# A nanobody against a bacterial HicB family antitoxin

Let's begin with the surface this nanobody covered. On the target, a HicB family antitoxin from a bacterial toxin-antitoxin system, an exposed β-strand lay beside an α-helix. The strand offered backbone hydrogen bonds, and the helix presented a largely hydrophobic face with charged residues at either end. Every structure and outcome I'll describe was predicted by computation, and none was measured.

The target sequence: MIKSRRRKQMVMKHGPYIAAIDYDEDEGLFAGSVINTLSTITFYGDSPRSLQKEFKASIDVYLAVCEERGIKPEKPFSGKLSLRMPPELHARVAASAASSDMSLNAWIVKTLENEADHI

The starting nanobody, numbered sequentially rather than by an antibody scheme: QVQLVESGGGSVQAGGSLRLSCAASGVTLSKKDVGWFRQAPGKQREFVAAIEWDTGTTYYADSVKGRFTITRDNAKNTMYLQMDSLKPEDTAVYYCNAFNLKGGLSFTFYWGQGTQVTVSS

At the start, the binder's CDR3 ran along the strand, with Leu105, Phe107 and Phe109 pairing their backbones with target Thr40 and Thr42. Binder Phe107 packed against target Ile41 and Tyr62, and binder Phe109 against target Ser58, Val61 and Tyr62. The nanobody's framework, including Phe37 and Trp111, covered more of the helix. Each trial added mutations to the best design so far, which I'll call the incumbent.

## The charged end of the helix

Trial 1 combined Y59F, F99Y and S106A. Owing to these mutations, the predicted complex weakened. Binder Tyr59 had rested on target Glu68 and Arg69, and binder Phe99 on target Val65, while binder Ser106 had grazed target Thr40. Each change added or removed just a hydroxyl, but the variant could not be placed reliably, so I can't say which mattered.

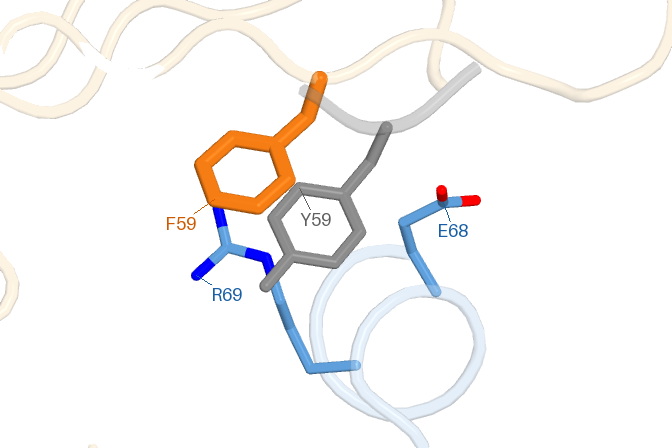
Y59F beside target Glu68 and Arg69, with the old side chain in gray, the new one in orange and the target's residues in blue. Only one of the repeated predictions is pictured each time, with dashes for its possible hydrogen bonds; only those that persist from model to model count as bonds in the text.

Trial 2 paired D33K with Y59E, which, per the run, appeared to compromise predicted binding. Binder Asp33 had formed a salt bridge with target Arg69, and lysine reversed its charge. Glutamate put an acid where the binder's tyrosine had met target Glu68. Repulsion was conceivable at either site, though no dependable pose emerged to show it.

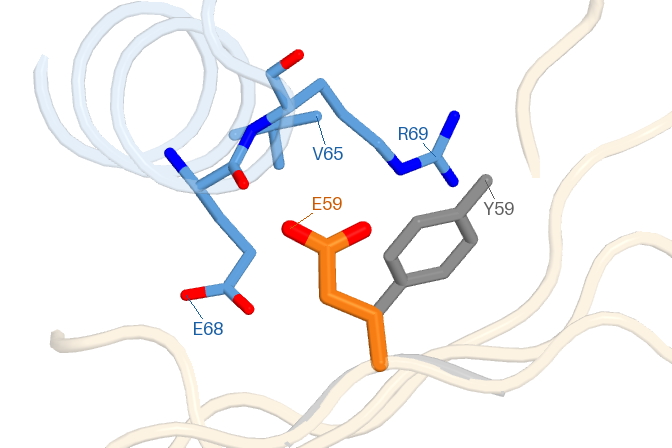
Y59E, laid onto the earlier design's pose, near target Val65, Glu68 and Arg69.

In trial 3, introducing D33S, Y59K and L101R into the binder decreased its predicted affinity. All three original residues had contacted target Arg69, and binder Leu101 had also touched target Val65. The new contacts were uncertain, but added positive charge around an arginine may have been unwelcome. The starting design remained the incumbent.

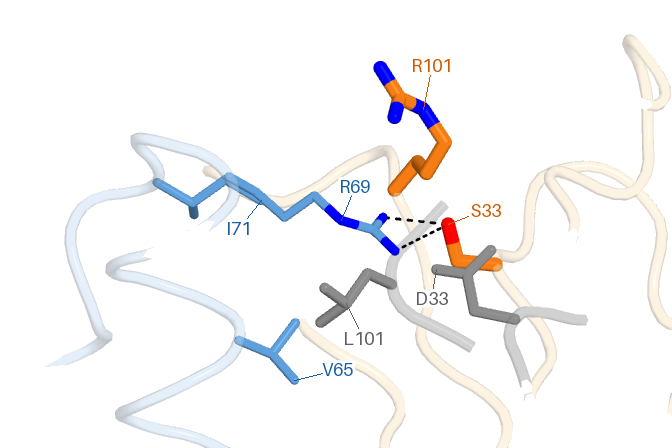
L101R and D33S with target Val65, Arg69 and Ile71.

## The CDR3 strand and its neighbors

Trial 4 brought N97M and F107W. With this pair, the modelled complex strengthened greatly. Binder Asn97 had made no steady contact, whereas methionine reached target Val61. Binder Trp107 kept the phenylalanine's backbone bonds and its packing against target Ile41 and Tyr62, and extended to target Val65 and Cys66.

Elsewhere, binder Phe99 gained target Val61, while the binder's Arg45, Phe47 and Leu101 each lost some packing on the helix. Both new side chains plausibly buried more hydrophobic surface, so I can't credit either alone. Both were carried forward.

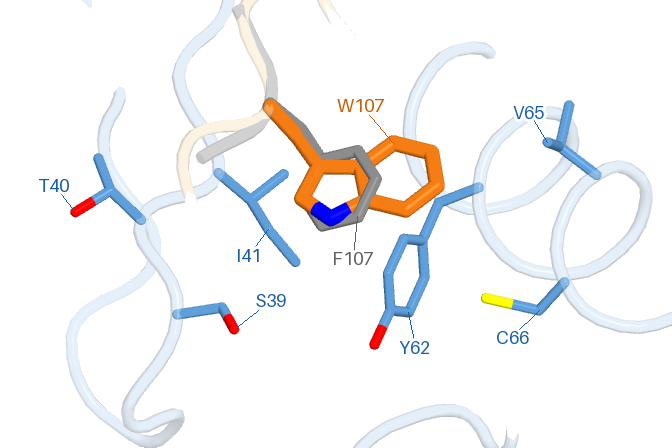
F107W among target Ile41, Tyr62, Val65 and Cys66.

Per the run, trial 5's D54S and L105F appeared to boost predicted binding. Binder position 54 had no steady contact before or after, and Phe105 made the same backbone bond to target Thr40 as leucine had. Binder Gln113 newly settled against target Asp46, but the contacts at the mutated sites didn't explain the gain. This variant became the incumbent.

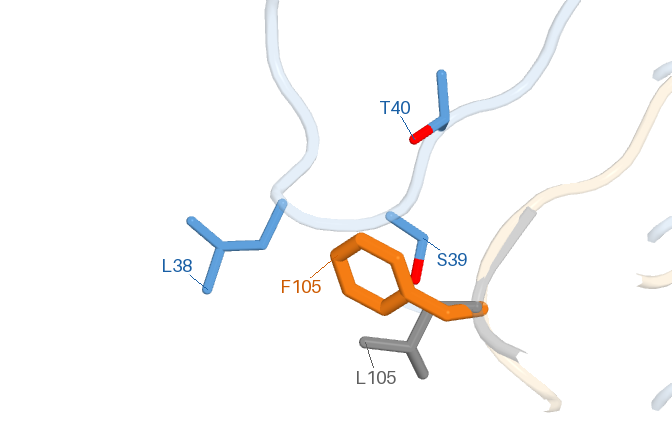
L105F alongside target Leu38, Ser39 and Thr40.

Introducing F105P and W107F in trial 6 sharply decreased the computed affinity. Proline lacks the amide hydrogen used in strand pairing, and it arrived where the binder had paired with target Thr40. Phenylalanine shrank the ring that had reached target Val65, Cys66 and, in this incumbent, Ile71. Either could have hurt, and there was no trustworthy structure to inspect.

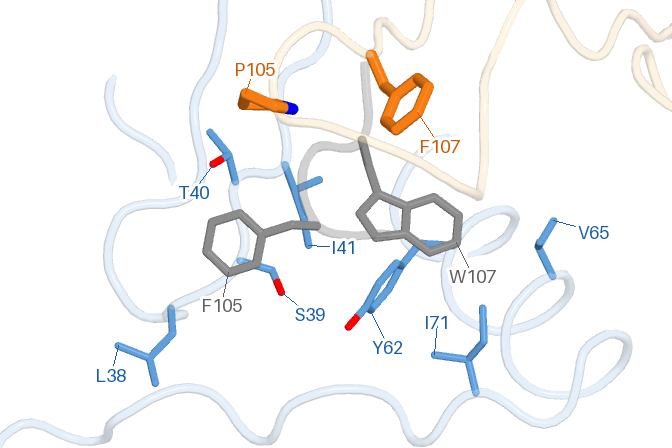
W107F and F105P, laid onto the earlier design's pose, with target Thr40, Ile41, Tyr62 and Val65.

Trial 7 combined D33L, F99L and F105K. Owing to these mutations, the predicted complex strengthened. Binder position 33 gave up its salt bridge to target Arg69, and position 99 its packing on target Val61 and Val65; both leucines merely brushed that Val65. Binder Lys105 kept the backbone bond to target Thr40, and binder Gln44 gained a hydrogen bond to target Lys56.

Notice that the local contacts thinned, so they offered no clear explanation. The result did suggest that this salt bridge was dispensable, and that position 105 worked mainly through its backbone. All three mutations joined the incumbent.

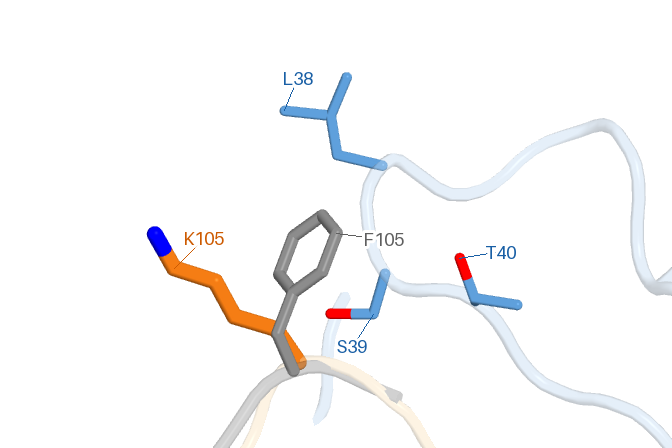
F105K next to target Leu38, Ser39 and Thr40.

## Between the target's strand and helix

In trial 8, Y59H and F109I appeared, per the run, to compromise predicted binding severely. Binder Tyr59 by now only skimmed target Glu68. Binder Phe109, however, had paired its backbone with target Thr42 and Tyr44 and set its ring among target Phe43, Ser58, Val61 and Tyr62. The variant's placement was unresolved, but I suspect the smaller, branched isoleucine filled that space poorly.

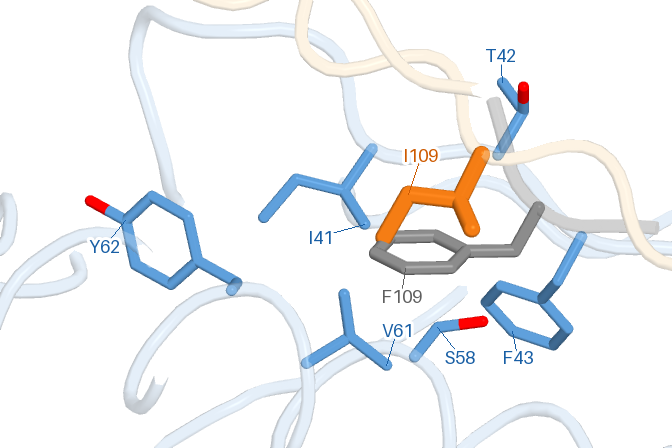
F109I among target Phe43, Ser58, Val61 and Tyr62.

Introducing L33F, S106Y and F109H in trial 9 greatly decreased the expected affinity. Binder positions 33 and 106, in light contact with target Val65 and Thr40 respectively, both received bulky rings. Histidine kept a ring at binder position 109, but a smaller, more polar one in largely hydrophobic surroundings. Without a reliable pose, crowding and polarity both remained possible causes.

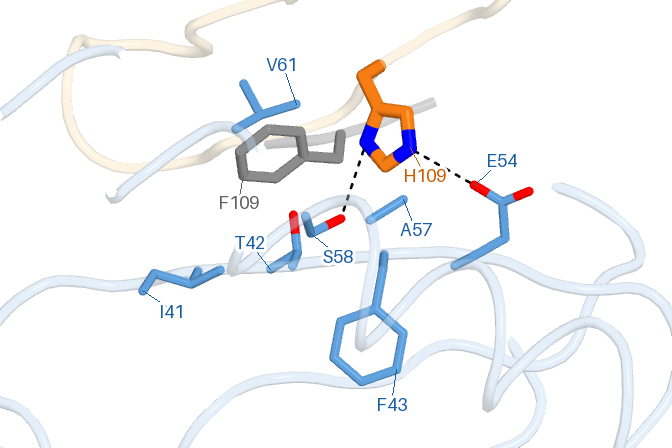
F109H with target Ile41, Phe43, Ser58 and Val61.

Trial 10 paired W107L with T108I, and with them the modelled complex weakened markedly. Binder Trp107 had stretched from Ile41 on the target's strand to Tyr62, Val65 and Cys66 on its helix, while binder Thr108 had leaned on target Tyr44. Leucine probably could not span the same distance, although the new contacts were unknown and isoleucine may have contributed.

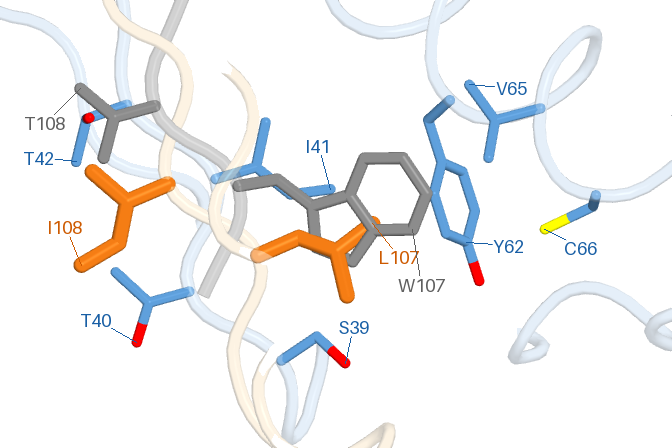
W107L and T108I near target Ile41, Thr42, Tyr62, Val65 and Cys66.

Per the run, K105R and Y110G in trial 11 appeared to compromise computed binding heavily. Arginine preserved the charge at binder position 105, whose contact with target Thr40 had been through the backbone. Glycine removed the binder ring that had lain against target Tyr44, and it tends to loosen strands. That seemed the likelier cause, though no convincing complex was found.

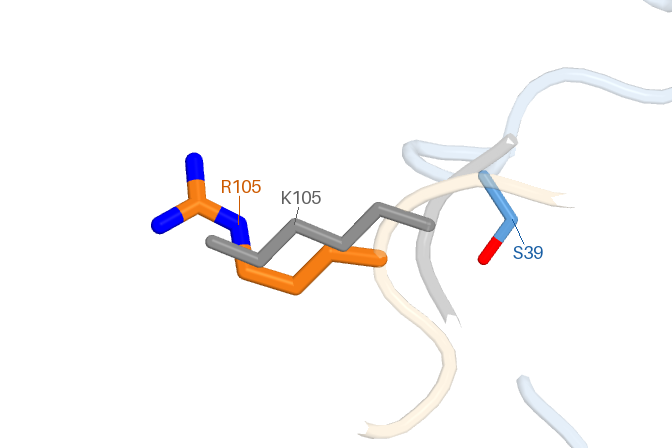
K105R beside target Ser39.

In trial 12, introducing L33D, Y59L and F109L cut the predicted affinity steeply. Binder Leu33 and Tyr59 had made only glancing contacts with the helix, and aspartate had been present in earlier incumbents. My suspicion therefore fell on binder position 109, where leucine kept the hydrophobic character but lost the flat ring beside target Phe43 and Tyr62. The pose was too uncertain to check this.

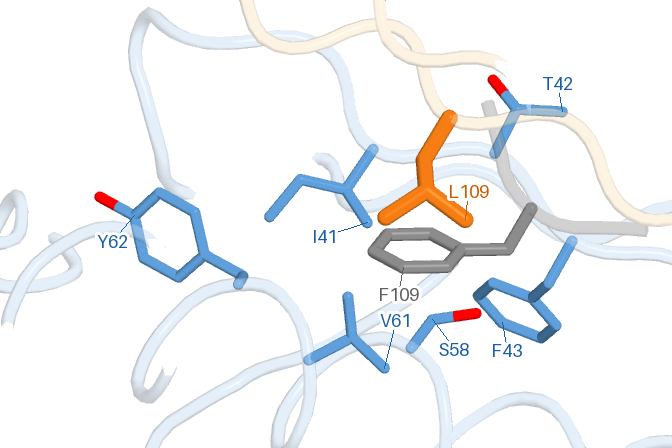
F109L surrounded by target Phe43, Ser58, Val61 and Tyr62.

Trial 13 tried L99F, K105P and W107F. Owing to this set, the computed complex weakened greatly, and no clear binding mode remained. As in trial 6, proline may have disturbed the pairing with target Thr40, while the smaller ring may have fallen short of target Val65 and Cys66. Restoring binder Phe99, which had once packed on the helix, did not rescue the combination.

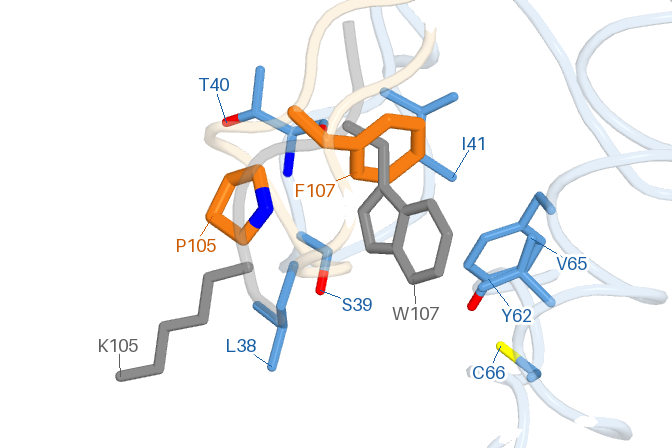
W107F and K105P, laid onto the earlier design's pose, with target Thr40, Tyr62, Val65 and Cys66.

Trial 14's S106N and F109Y appeared to compromise predicted binding badly. Binder Ser106 had scarcely met target Thr40, and tyrosine added only a hydroxyl to the binder's ring at 109. But a hydroxyl enclosed by target Phe43, Val61 and Tyr62 would need both room and a hydrogen-bond partner. Perhaps it lacked them; with no settled pose, I couldn't exclude the asparagine either.

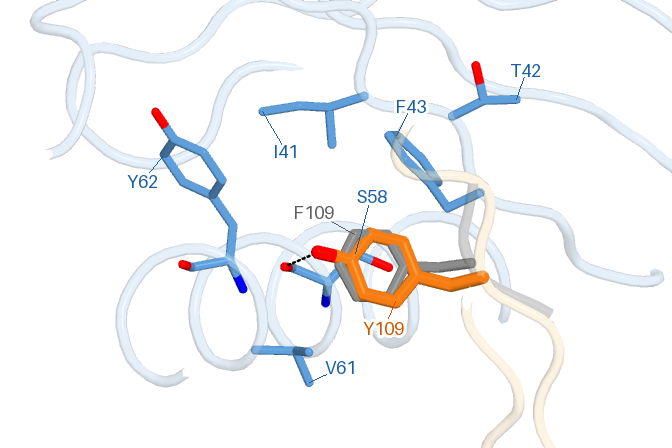
F109Y amid target Phe43, Ser58, Val61 and Tyr62.

## Target Tyr44 and the aromatic stretch of CDR3

Introducing M97Q, K105N and Y110L in trial 15 greatly lowered the modelled affinity. Glutamine made the binder more polar where it had lightly touched target Val61. Asparagine, generally a poor strand former, came in opposite target Thr40, and leucine replaced the ring against target Tyr44. The variant had no credible pose, and the three possible costs could not be separated.

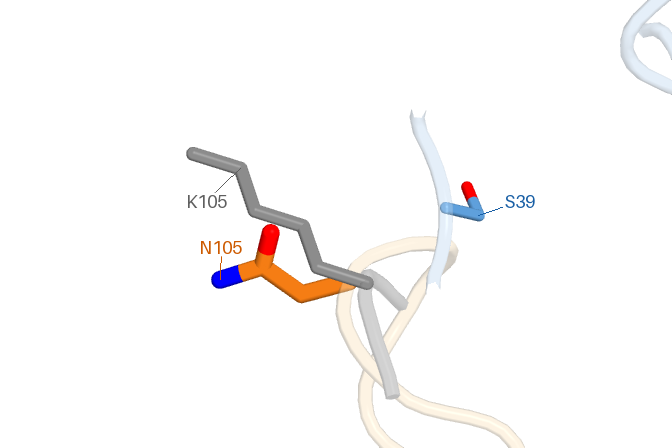
K105N close to target Ser39.

Trial 16 combined L99M and Y110I. Owing to the pair, the predicted complex weakened sharply. Here we did have new contacts to compare. Binder Met99 packed on target Val65, which leucine had only grazed, and binder Gly104 gained a backbone hydrogen bond to target Ser39. Binder Ile110, though, hardly reached target Tyr44. I would infer that losing the tyrosine's packing outweighed those gains, although neither mutation was tested alone.

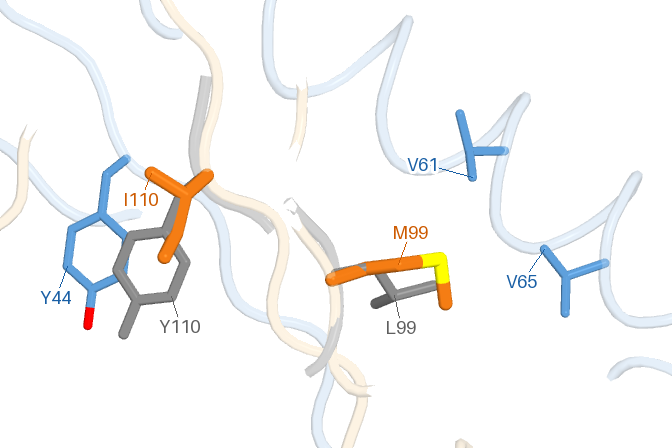
L99M and Y110I with target Tyr44, Val61 and Val65.

Per the run, K105L, W107F and F109L in trial 17 appeared to compromise expected binding severely. Leucine at binder position 105 had paired with target Thr40 in earlier incumbents, making it a less likely culprit. The other mutations shrank both binder side chains that had packed on target Tyr62. That probably left the space between strand and helix underfilled, though the geometry stayed unresolved.

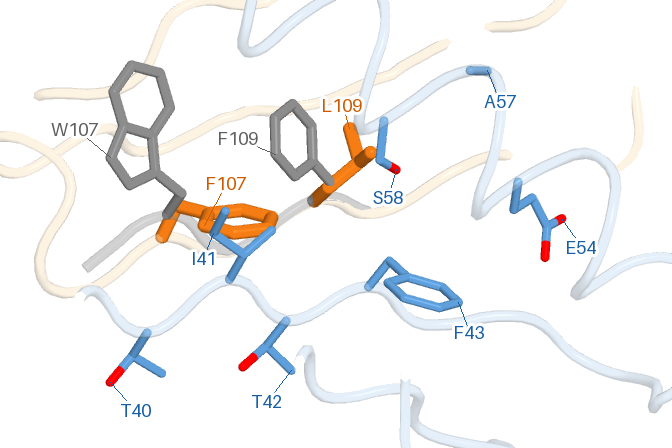
W107F and F109L, laid onto the earlier design's pose, near target Thr40, Ile41, Thr42, Phe43 and Ser58.

In trial 18, introducing W107F and F109A decreased the predicted affinity by a wide margin. Alanine left only a methyl group where the binder's ring had met target Phe43, Ser58, Val61 and Tyr62. Both replacements could in principle still pair with the target's strand, yet no reliable arrangement emerged. This suggested that the backbone bonds needed support from side-chain packing.

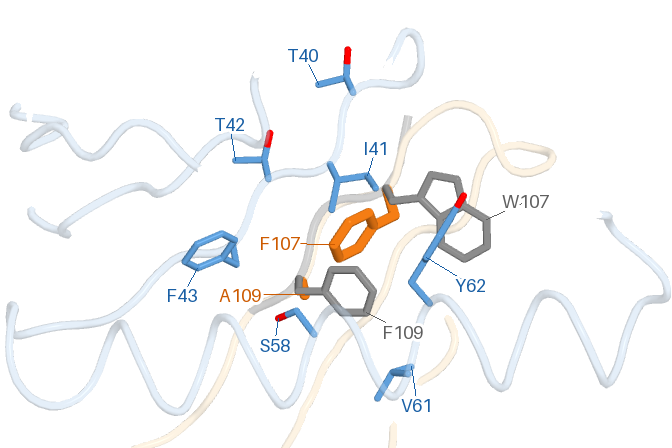
W107F and F109A, laid onto the earlier design's pose, with target Ile41, Phe43, Val61 and Tyr62.

Trial 19 brought F109W and Y110F. With these mutations, the computed complex weakened greatly. Phenylalanine retained the binder ring that had contacted target Tyr44, dropping only its hydroxyl, while tryptophan enlarged the ring facing target Val61 and Tyr62. The bulk accepted at binder position 107 may have been too much at 109. Lacking a firm pose, I couldn't rule out a role for the hydroxyl.

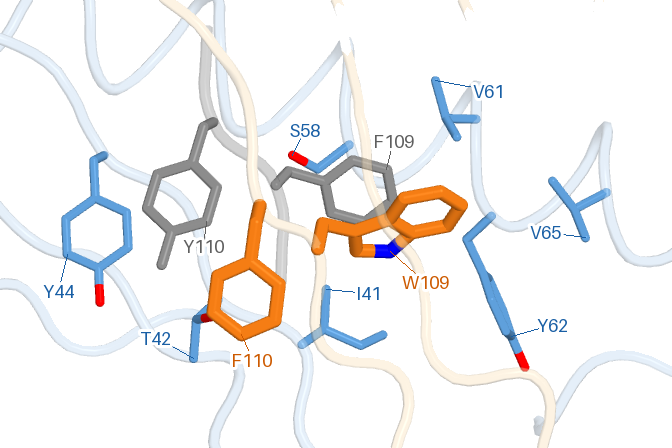
F109W and Y110F among target Tyr44, Ser58, Val61 and Tyr62.

## The interface as a whole

The best design was the one from trial 7, which differed from the start by D33L, D54S, N97M, F99L, L105K and F107W. It was predicted to bind far better than the starting nanobody, with moderate confidence in the modelled interface.

Its sequence: QVQLVESGGGSVQAGGSLRLSCAASGVTLSKKLVGWFRQAPGKQREFVAAIEWSTGTTYYADSVKGRFTITRDNAKNTMYLQMDSLKPEDTAVYYCMALNLKGGKSWTFYWGQGTQVTVSS

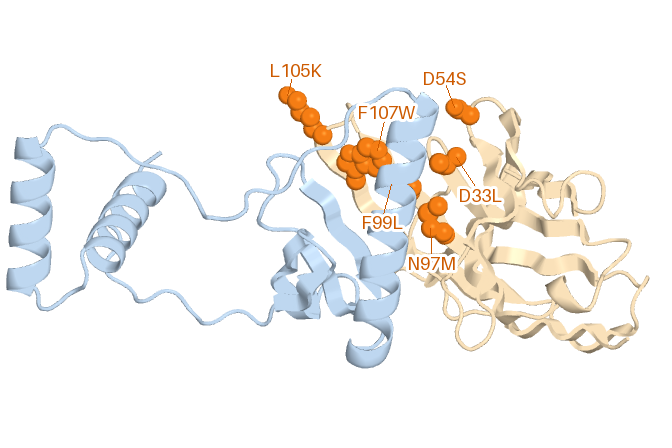
The whole final complex, with the target in pale blue, the binder in pale orange and the side chains that differ from the start as orange spheres.

So what did this target want from a binder? The predictions favored a CDR3 strand paired with target Thr40, Thr42 and Tyr44 and supported by aromatic side chains. At binder position 107 they favored tryptophan, which reached from target Ile41 to Val65 and Cys66 and arrived together with binder Met97. At 109 they favored phenylalanine, since every variant with something smaller, larger or more polar there fared far worse. At 110 they favored tyrosine against target Tyr44. Because mutations always came in groups, each preference was an inference.

Around that core, binder Phe37 and Trp111 covered target Val61. Polar contacts lined the edges, where the binder's Gln44, Glu52 and Gln113 met the target's Lys56, Arg69 and Asp46, respectively. There was some freedom, too: binder position 105 kept its backbone bond as leucine, phenylalanine or lysine, and position 33 did not need an acid.

The predictions favored avoiding proline or glycine in the paired strand and, more tentatively, extra positive charge near target Arg69. Above all, they favored keeping the binder's Trp107, Phe109 and Tyr110 together.